# Side-chain chemistry in a minibinder for bacterial IF-1

This site on bacterial translation initiation factor IF-1 mixes hydrophobic side chains with acidic ones across several strands and loops. A binder must cover the nonpolar surface while accommodating polar groups that would otherwise bond with water.

Target sequence: MVKEERIEFEGTVIEALPNAMFRVEIDNGHEVLAYVSGKMRTRFIRILTGDKVKLELSPYDLSKGRITYRLKK

Starting minibinder, 74 residues: GEPLSKEEERRRKEFLRYVNQLLAIAGKIAKRNGYDSPEYERAMRRIPEVVPEALKDPSKRGKLEELIKELEEQ

Predicted complex (target, then binder):
């Protein structure tokens, strides 16, 4: 069985940045610079300040994340 | 893939709890000392030095506890 370890968090978008990047404050108070996943980009999902999102962080660089899902609340 | 065993689920939850604590501490350091402080730079360097090894090798999970203490004492 192949396991790809990913560290998932939930957070709130606090700032939209150029090039589809976002500053996200995860629920524990840590801020990350996040980009939107390719799947979300191909689905034209719009991310706005205040949106709740799920994101994945790399264990090798926990200052950066990949937004994988926009939560409705 | 198959669901993780109950033992593997417990270990993963414990690992994630430690990582969440480390990130919360890093966030506190950033608010206290600034994102450009040597304290924050050390935290963001030290965490990726420890977390991937503890992810790969459960016997190194004690290093997470040591790092939590190290960063809290800054």
């Amino acid at each position: 069985m192949v396991k790809e370890e990913r560290i998932e968090f939930e957070g709130t978008v606090i700032e939209a940045l150029p090039n589809a990047m976002f500053r996200v404050e995860i629920d524990n108070g840590h801020e990350v610079l996040a980009y939107v996943s390719g799947k979300m980009r191909t689905r034209f999902i719009r991310i706005l300040t205040g949106d709740k999102v799920k994101l994945e962080l790399s264990p090798y660089d926990l200052s950066k994340g990949r937004i994988t899902y926009r939560l409705k609340k | 893939g198959e669901p993780l065993s109950k033992e593997e689920e417990r270990r993963r939850k414990e690992f994630l709890r430690y990582v969440n604590q480390l990130l919360a501490i890093a966030g506190k350091i950033a608010k206290r000392n600034g994102y450009d402080s040597p304290e924050y730079e050390r935290a963001m360097r030290r965490i990726p030095e420890v977390v991937p090894e503890a992810l790969k090798d459960p016997s190194k999970r004690g290093k997470l506890e040591e790092l939590i203490k190290e960063l809290e004492e800054q």

All structures and binding effects here are computed, not measured. The binder meets the target mainly through two helices. Each variant substitutes binder residues in the baseline, the best design so far, and is compared with it.

## 1. Positions 12 and 51

This variant changes arginine 12 to glutamate in helix 1 and valine 51 to tyrosine in helix 2. Arg12 forms a salt bridge with target Glu5, and Val51 rests against target Pro59. The pair is predicted to be harmful, and no reliable binding arrangement emerges. Charge repulsion or crowding by the ring could be responsible.

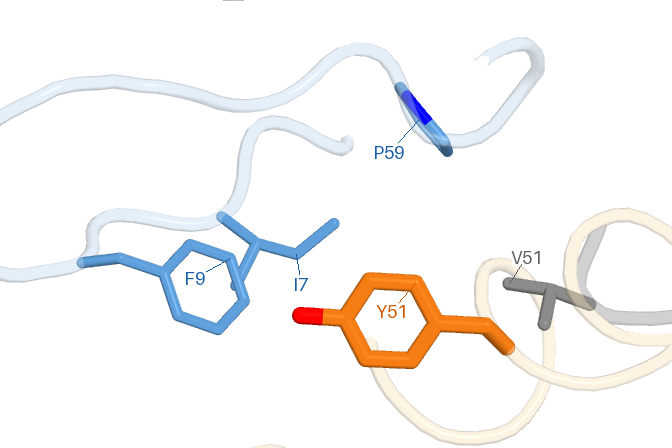
Valine 51 (gray) to tyrosine (orange), with target Ile7, Phe9 and Pro59 in blue. Throughout, dashed lines are the polar contacts of just the one model drawn; a bond that most other predictions lack is treated as absent in the text.

## 2. Positions 44 and 55

Helix 2 takes two substitutions: methionine 44 to tryptophan and leucine 55 to phenylalanine. Met44 contacts target His30 and Ser63, while Leu55 contacts target Glu5 and Pro59. The predicted effect is harmful. The binder cannot be placed with confidence, perhaps because rigid rings fit poorly where flexible chains sat.

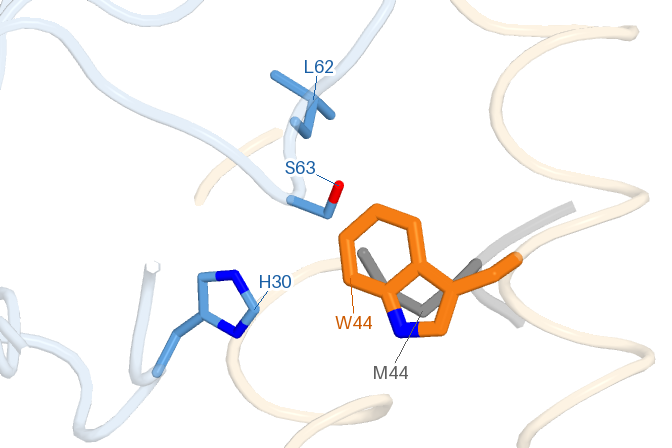
Methionine 44 to tryptophan, beside target His30, Leu62 and Ser63.

## 3. Positions 23 and 40

Leucine 23 to glutamine in helix 1 accompanies tyrosine 40 to isoleucine in helix 2. Leu23 nestles among target Phe9, His30 and Leu62, whereas Tyr40 only grazes that histidine. Together they are predicted to be harmful, leaving the binder's placement uncertain. Burying an amide in a largely nonpolar patch is a plausible cause.

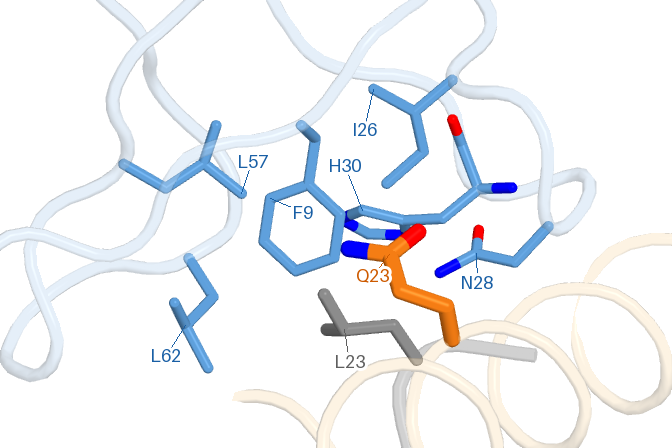
Leucine 23 to glutamine, overlaid on the baseline pose, with target Phe9, Ile26, Asn28, His30, Leu57 and Leu62.

## 4. Positions 1 and 48

The substitutions are glycine 1 to arginine, at a terminus with no stable target contact, and proline 48 to tyrosine, where helix 2 meets target Tyr60. The variant is predicted to be harmful and yields no well-defined complex. Tyrosine may be too large here, although its effect is not isolated.

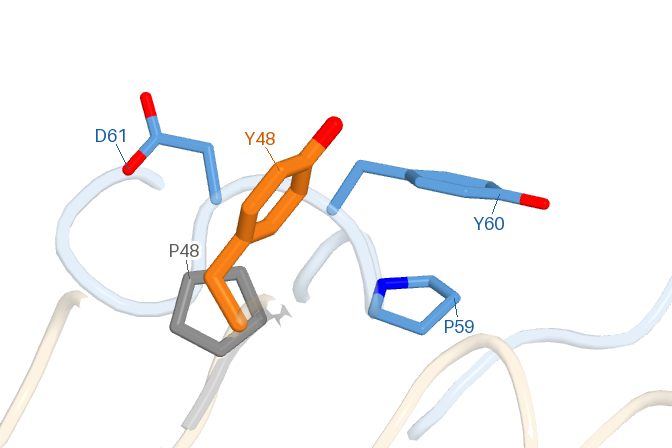
Proline 48 to tyrosine, overlaid on the baseline pose, with target Pro59, Tyr60 and Asp61.

## 5. Positions 4 and 55

Leucine 4 to aspartate alters a loop residue without lasting target contact, and leucine 55 to valine shortens the side chain against target Glu5 and Pro59. The pair is predicted to be harmless but brings no gain, so the baseline stands. The binder shifts: Val55 touches target Glu4, Glu5 and Ile7, with a hydrogen bond between its backbone and that of Glu5. Binder Arg61 also pairs with target Glu5, while binder Met44 leaves target Ser63. These changes may roughly cancel.

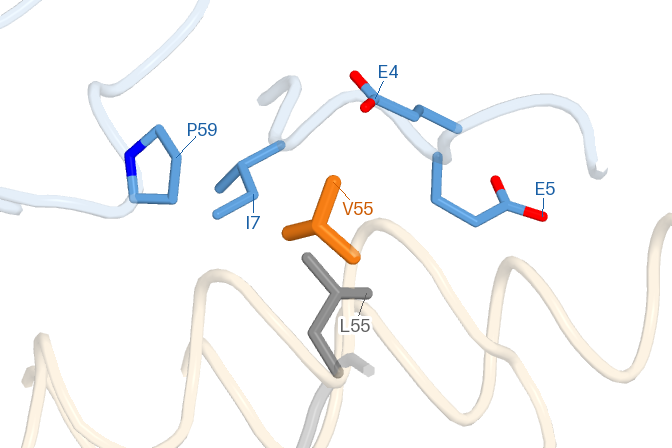
Leucine 55 to valine, near target Glu4, Glu5, Ile7 and Pro59.

## 6. Positions 2 and 16

Here glutamate 2 to proline, in the opening loop, joins leucine 16 to phenylalanine in helix 1. The old residues just brush target Met1 and Ile7, respectively. The predicted effect is neutral, and the variant is set aside. Phe16 spreads over target Ile7, Glu8 and Phe9, but binder Arg12 loses its salt bridge, possibly offsetting the added packing.

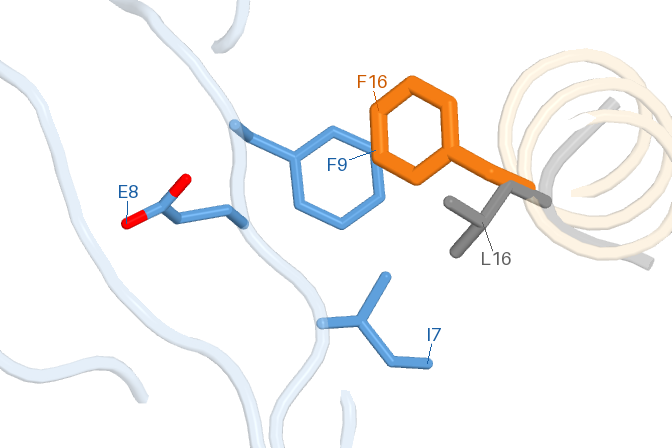
Leucine 16 to phenylalanine, alongside target Ile7, Glu8 and Phe9.

## 7. Positions 12, 47 and 52

This variant combines arginine 12 to valine, isoleucine 47 to arginine and proline 52 to lysine. Arg12 pairs with target Glu5; in helix 2, Ile47 covers target Leu62 and Pro52 meets target Pro59 and Tyr60. The combination is predicted to be very harmful, with no dependable pose. Putting two charges into packing positions probably contributes.

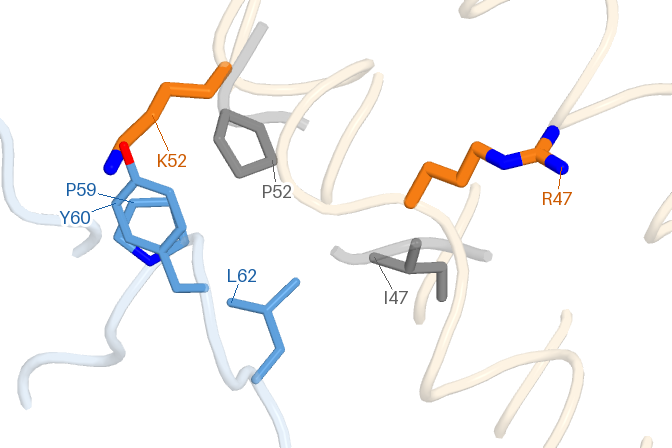
Proline 52 to lysine and isoleucine 47 to arginine, overlaid on the baseline pose, with target Pro59, Tyr60 and Leu62.

## 8. Positions 20 and 55

Asparagine 20 to aspartate changes a helix 1 residue hydrogen-bonded to target Asn28, and leucine 55 to glycine removes the side chain beside target Glu5 and Pro59. Predicted to be harmless but no better, the pair is not kept. Asp20 still bonds to target Asn28, and both it and binder Val19 reach target Phe9. This may compensate as binder positions 51 and 55 lose contact with target Pro59.

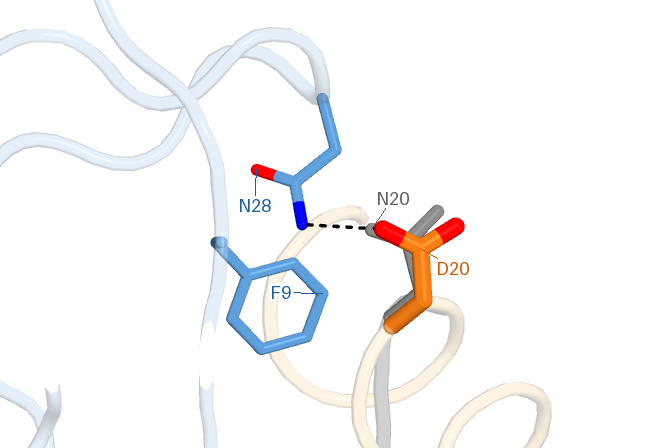
Asparagine 20 to aspartate, with target Phe9 and Asn28.

## 9. Position 48

The sole substitution is proline 48 to asparagine, at the contact with target Tyr60. It is predicted to be very helpful and becomes the baseline. Asn48 lies against target Tyr60 and Asp61, hydrogen-bonding to Asp61 and the backbone of target Leu62. A compact amide likely suits this loop's polar groups, and removing proline may also relax helix 2. Helix 1 gains contacts with target Phe9 and Asn28, although binder Arg12, Ile47 and Val51 each lose an interaction.

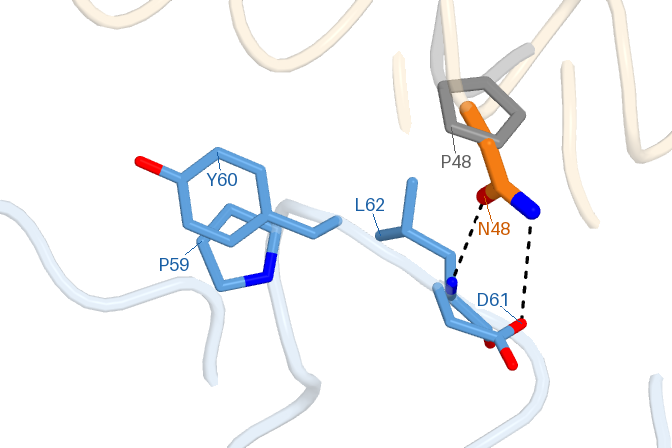
Proline 48 to asparagine, beside target Pro59, Tyr60, Asp61 and Leu62.

## 10. Positions 10, 48 and 52

Arginine 10 to lysine comes with asparagine 48 to glycine and proline 52 to alanine. Arg10, in helix 1, has no persistent target partner; Asn48 bonds to target Asp61 and Leu62, and Pro52 touches target Pro59 and Tyr60. The set is predicted to be harmful. Gly48 hardly reaches the target and Ala52 makes no stable contact, suggesting that these smaller residues leave the target's loop unsupported.

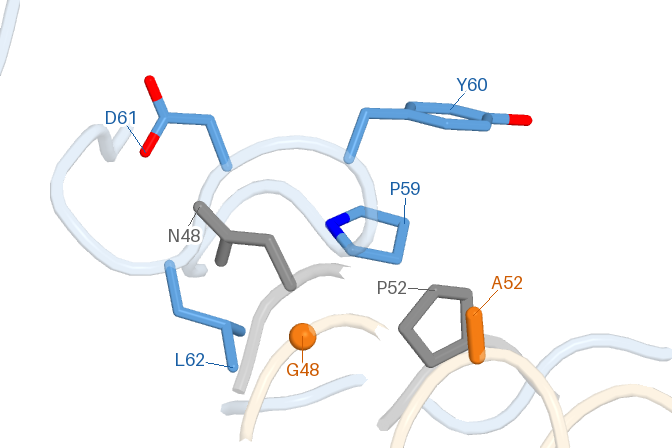
Asparagine 48 to glycine and proline 52 to alanine, with target Pro59, Tyr60, Asp61 and Leu62.

## 11. Positions 2, 16 and 27

The substitutions are glutamate 2 to proline, leucine 16 to lysine and, also in helix 1, glycine 27 to tyrosine. In this baseline Glu2 lacks a steady partner, Leu16 contacts target Ile7, and Gly27 skims target Gly29 and His30. The trio is predicted to be helpful and is carried forward.

Pro2 meets target Met1, Lys16 lies along target Phe9 and bonds to the backbone of target Glu8, and Tyr27 covers target Gly29 and His30. Binder Arg12 also gains a bond to the backbone of target Lys3. This wider coverage may outweigh lost contacts with target Glu25 and Glu31 and the approach of binder Glu8 to the like-charged target Glu5. No single substitution can be credited.

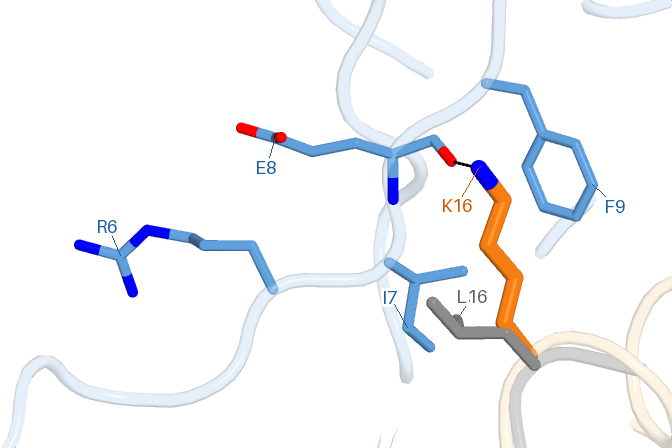
Leucine 16 to lysine, near target Arg6, Ile7, Glu8 and Phe9.

## 12. Positions 21 and 35

Glutamine 21 to glutamate affects a helix 1 position without stable target contact, while tyrosine 35 to lysine replaces a loop residue that lightly touches target Glu31. The predicted effect is helpful, and both enter the baseline. Lys35 forms a salt bridge with that glutamate, the likeliest explanation. Binder Glu21 remains unengaged, though an indirect contribution is possible.

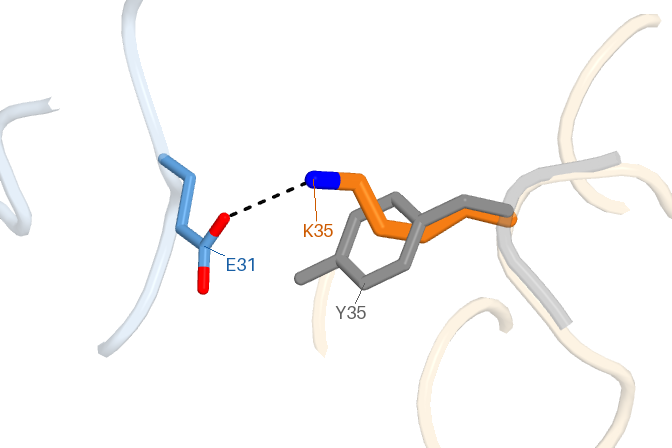
Tyrosine 35 to lysine, with target Glu31.

## 13. Positions 2, 48 and 56

This variant changes proline 2 to valine, asparagine 48 to tyrosine and lysine 56 to arginine. Pro2 contacts target Met1 and Val2, Asn48 bonds to the backbone of target Leu62, and Lys56, in helix 2, both touches and bonds to target Tyr60. The result is predicted to be very harmful. Binder Val2 disengages, Tyr48 bonds to the backbone of target Ser63 instead, and Arg56 retains only the hydrogen bond. Binder Arg11 and Arg12 lose their bonds to target Glu5 and Lys3, so the ring may disturb more than its immediate surroundings.

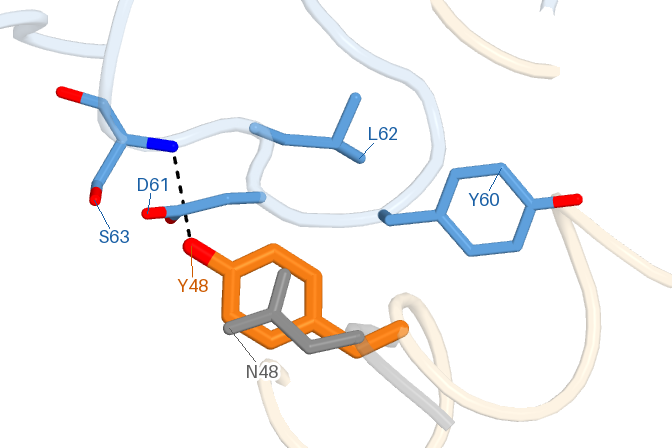
Asparagine 48 to tyrosine, beside target Tyr60, Asp61, Leu62 and Ser63.

## 14. Positions 6, 24 and 56

Lysine 6 to proline and alanine 24 to glycine, both in helix 1, accompany lysine 56 to arginine. Lys6 has no regular target contact, Ala24 abuts target Asn28, and Lys56 engages target Tyr60. These substitutions are predicted to be harmful. Gly24 and Arg56 scarcely reach their partners, and proline and glycine may also weaken the helix.

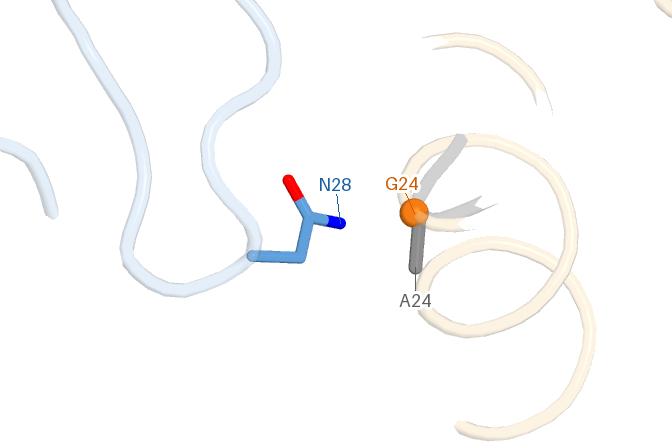
Alanine 24 to glycine, with target Asn28.

## 15. Position 55

Leucine 55 to asparagine replaces the side chain resting on target Glu5 and Pro59. On its own, it is predicted to be harmful. Asn55 leaves that proline, touches target Glu4 and Glu5, and bonds to the latter's backbone, while binder Arg11 and Arg12 lose their bonds to the target. Since valine and glycine are tolerated in earlier combinations, disruption of this polar network seems a better explanation than lost bulk.

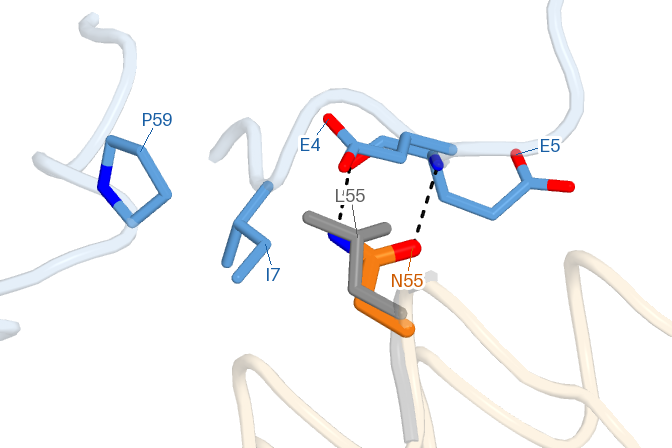
Leucine 55 to asparagine, near target Glu4, Glu5, Ile7 and Pro59.

## 16. Position 48

Asparagine 48 to tryptophan replaces the amide that touches target Tyr60 and Asp61 and bonds to the backbone of target Leu62. The substitution is predicted to be very harmful, and no convincing complex is found. The indole probably cannot fit this space or reproduce the amide's bonding.

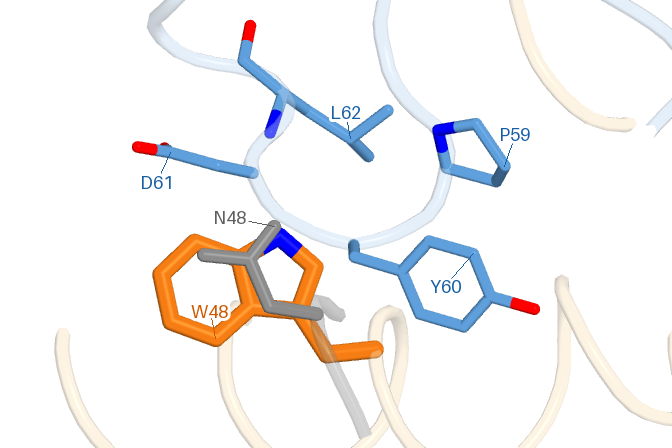
Asparagine 48 to tryptophan, with target Pro59, Tyr60, Asp61 and Leu62.

## What the predictions favor

The best design is variant 12, which also carries the substitutions of variants 9 and 11. It is predicted to be far better than the start, with a confidently modelled interface.

Final sequence: GPPLSKEEERRRKEFKRYVNELLAIAYKIAKRNGKDSPEYERAMRRINEVVPEALKDPSKRGKLEELIKELEEQ

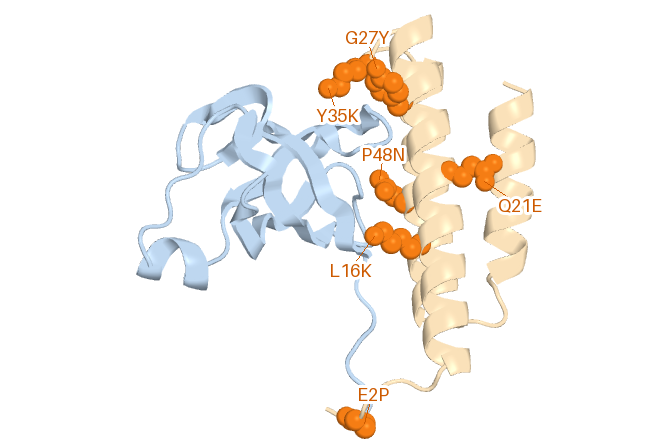
The final complex, with the target pale blue, the binder pale orange and side chains that differ from the start as orange spheres.

The clearest preference is for a compact amide at binder position 48, bonding to the backbone of target Leu62. Around it, the predictions favor nonpolar packing: binder Val19 and Leu23 on target Phe9, binder Met44 and Val51 on target Leu62, and binder Pro52 and Leu55 on target Pro59. Binder Ala24 and Tyr27 extend the coverage to target Asn28 and Gly29.

Favored polar contacts run from binder Arg12, Lys16, Asn20 and Lys56 to target Lys3, Glu8, Asn28 and Tyr60, respectively, the first two through target backbone. Binder Arg11 and Lys35 supply positive charge opposite target Glu5 and Glu31.

The predictions disfavor tryptophan at binder position 48 and asparagine at 55. With less certainty, because the substitutions come in groups, they also argue against tyrosine or glycine at 48, large rings at 44 and 51, and polar or charged side chains at 23, 47 and 52.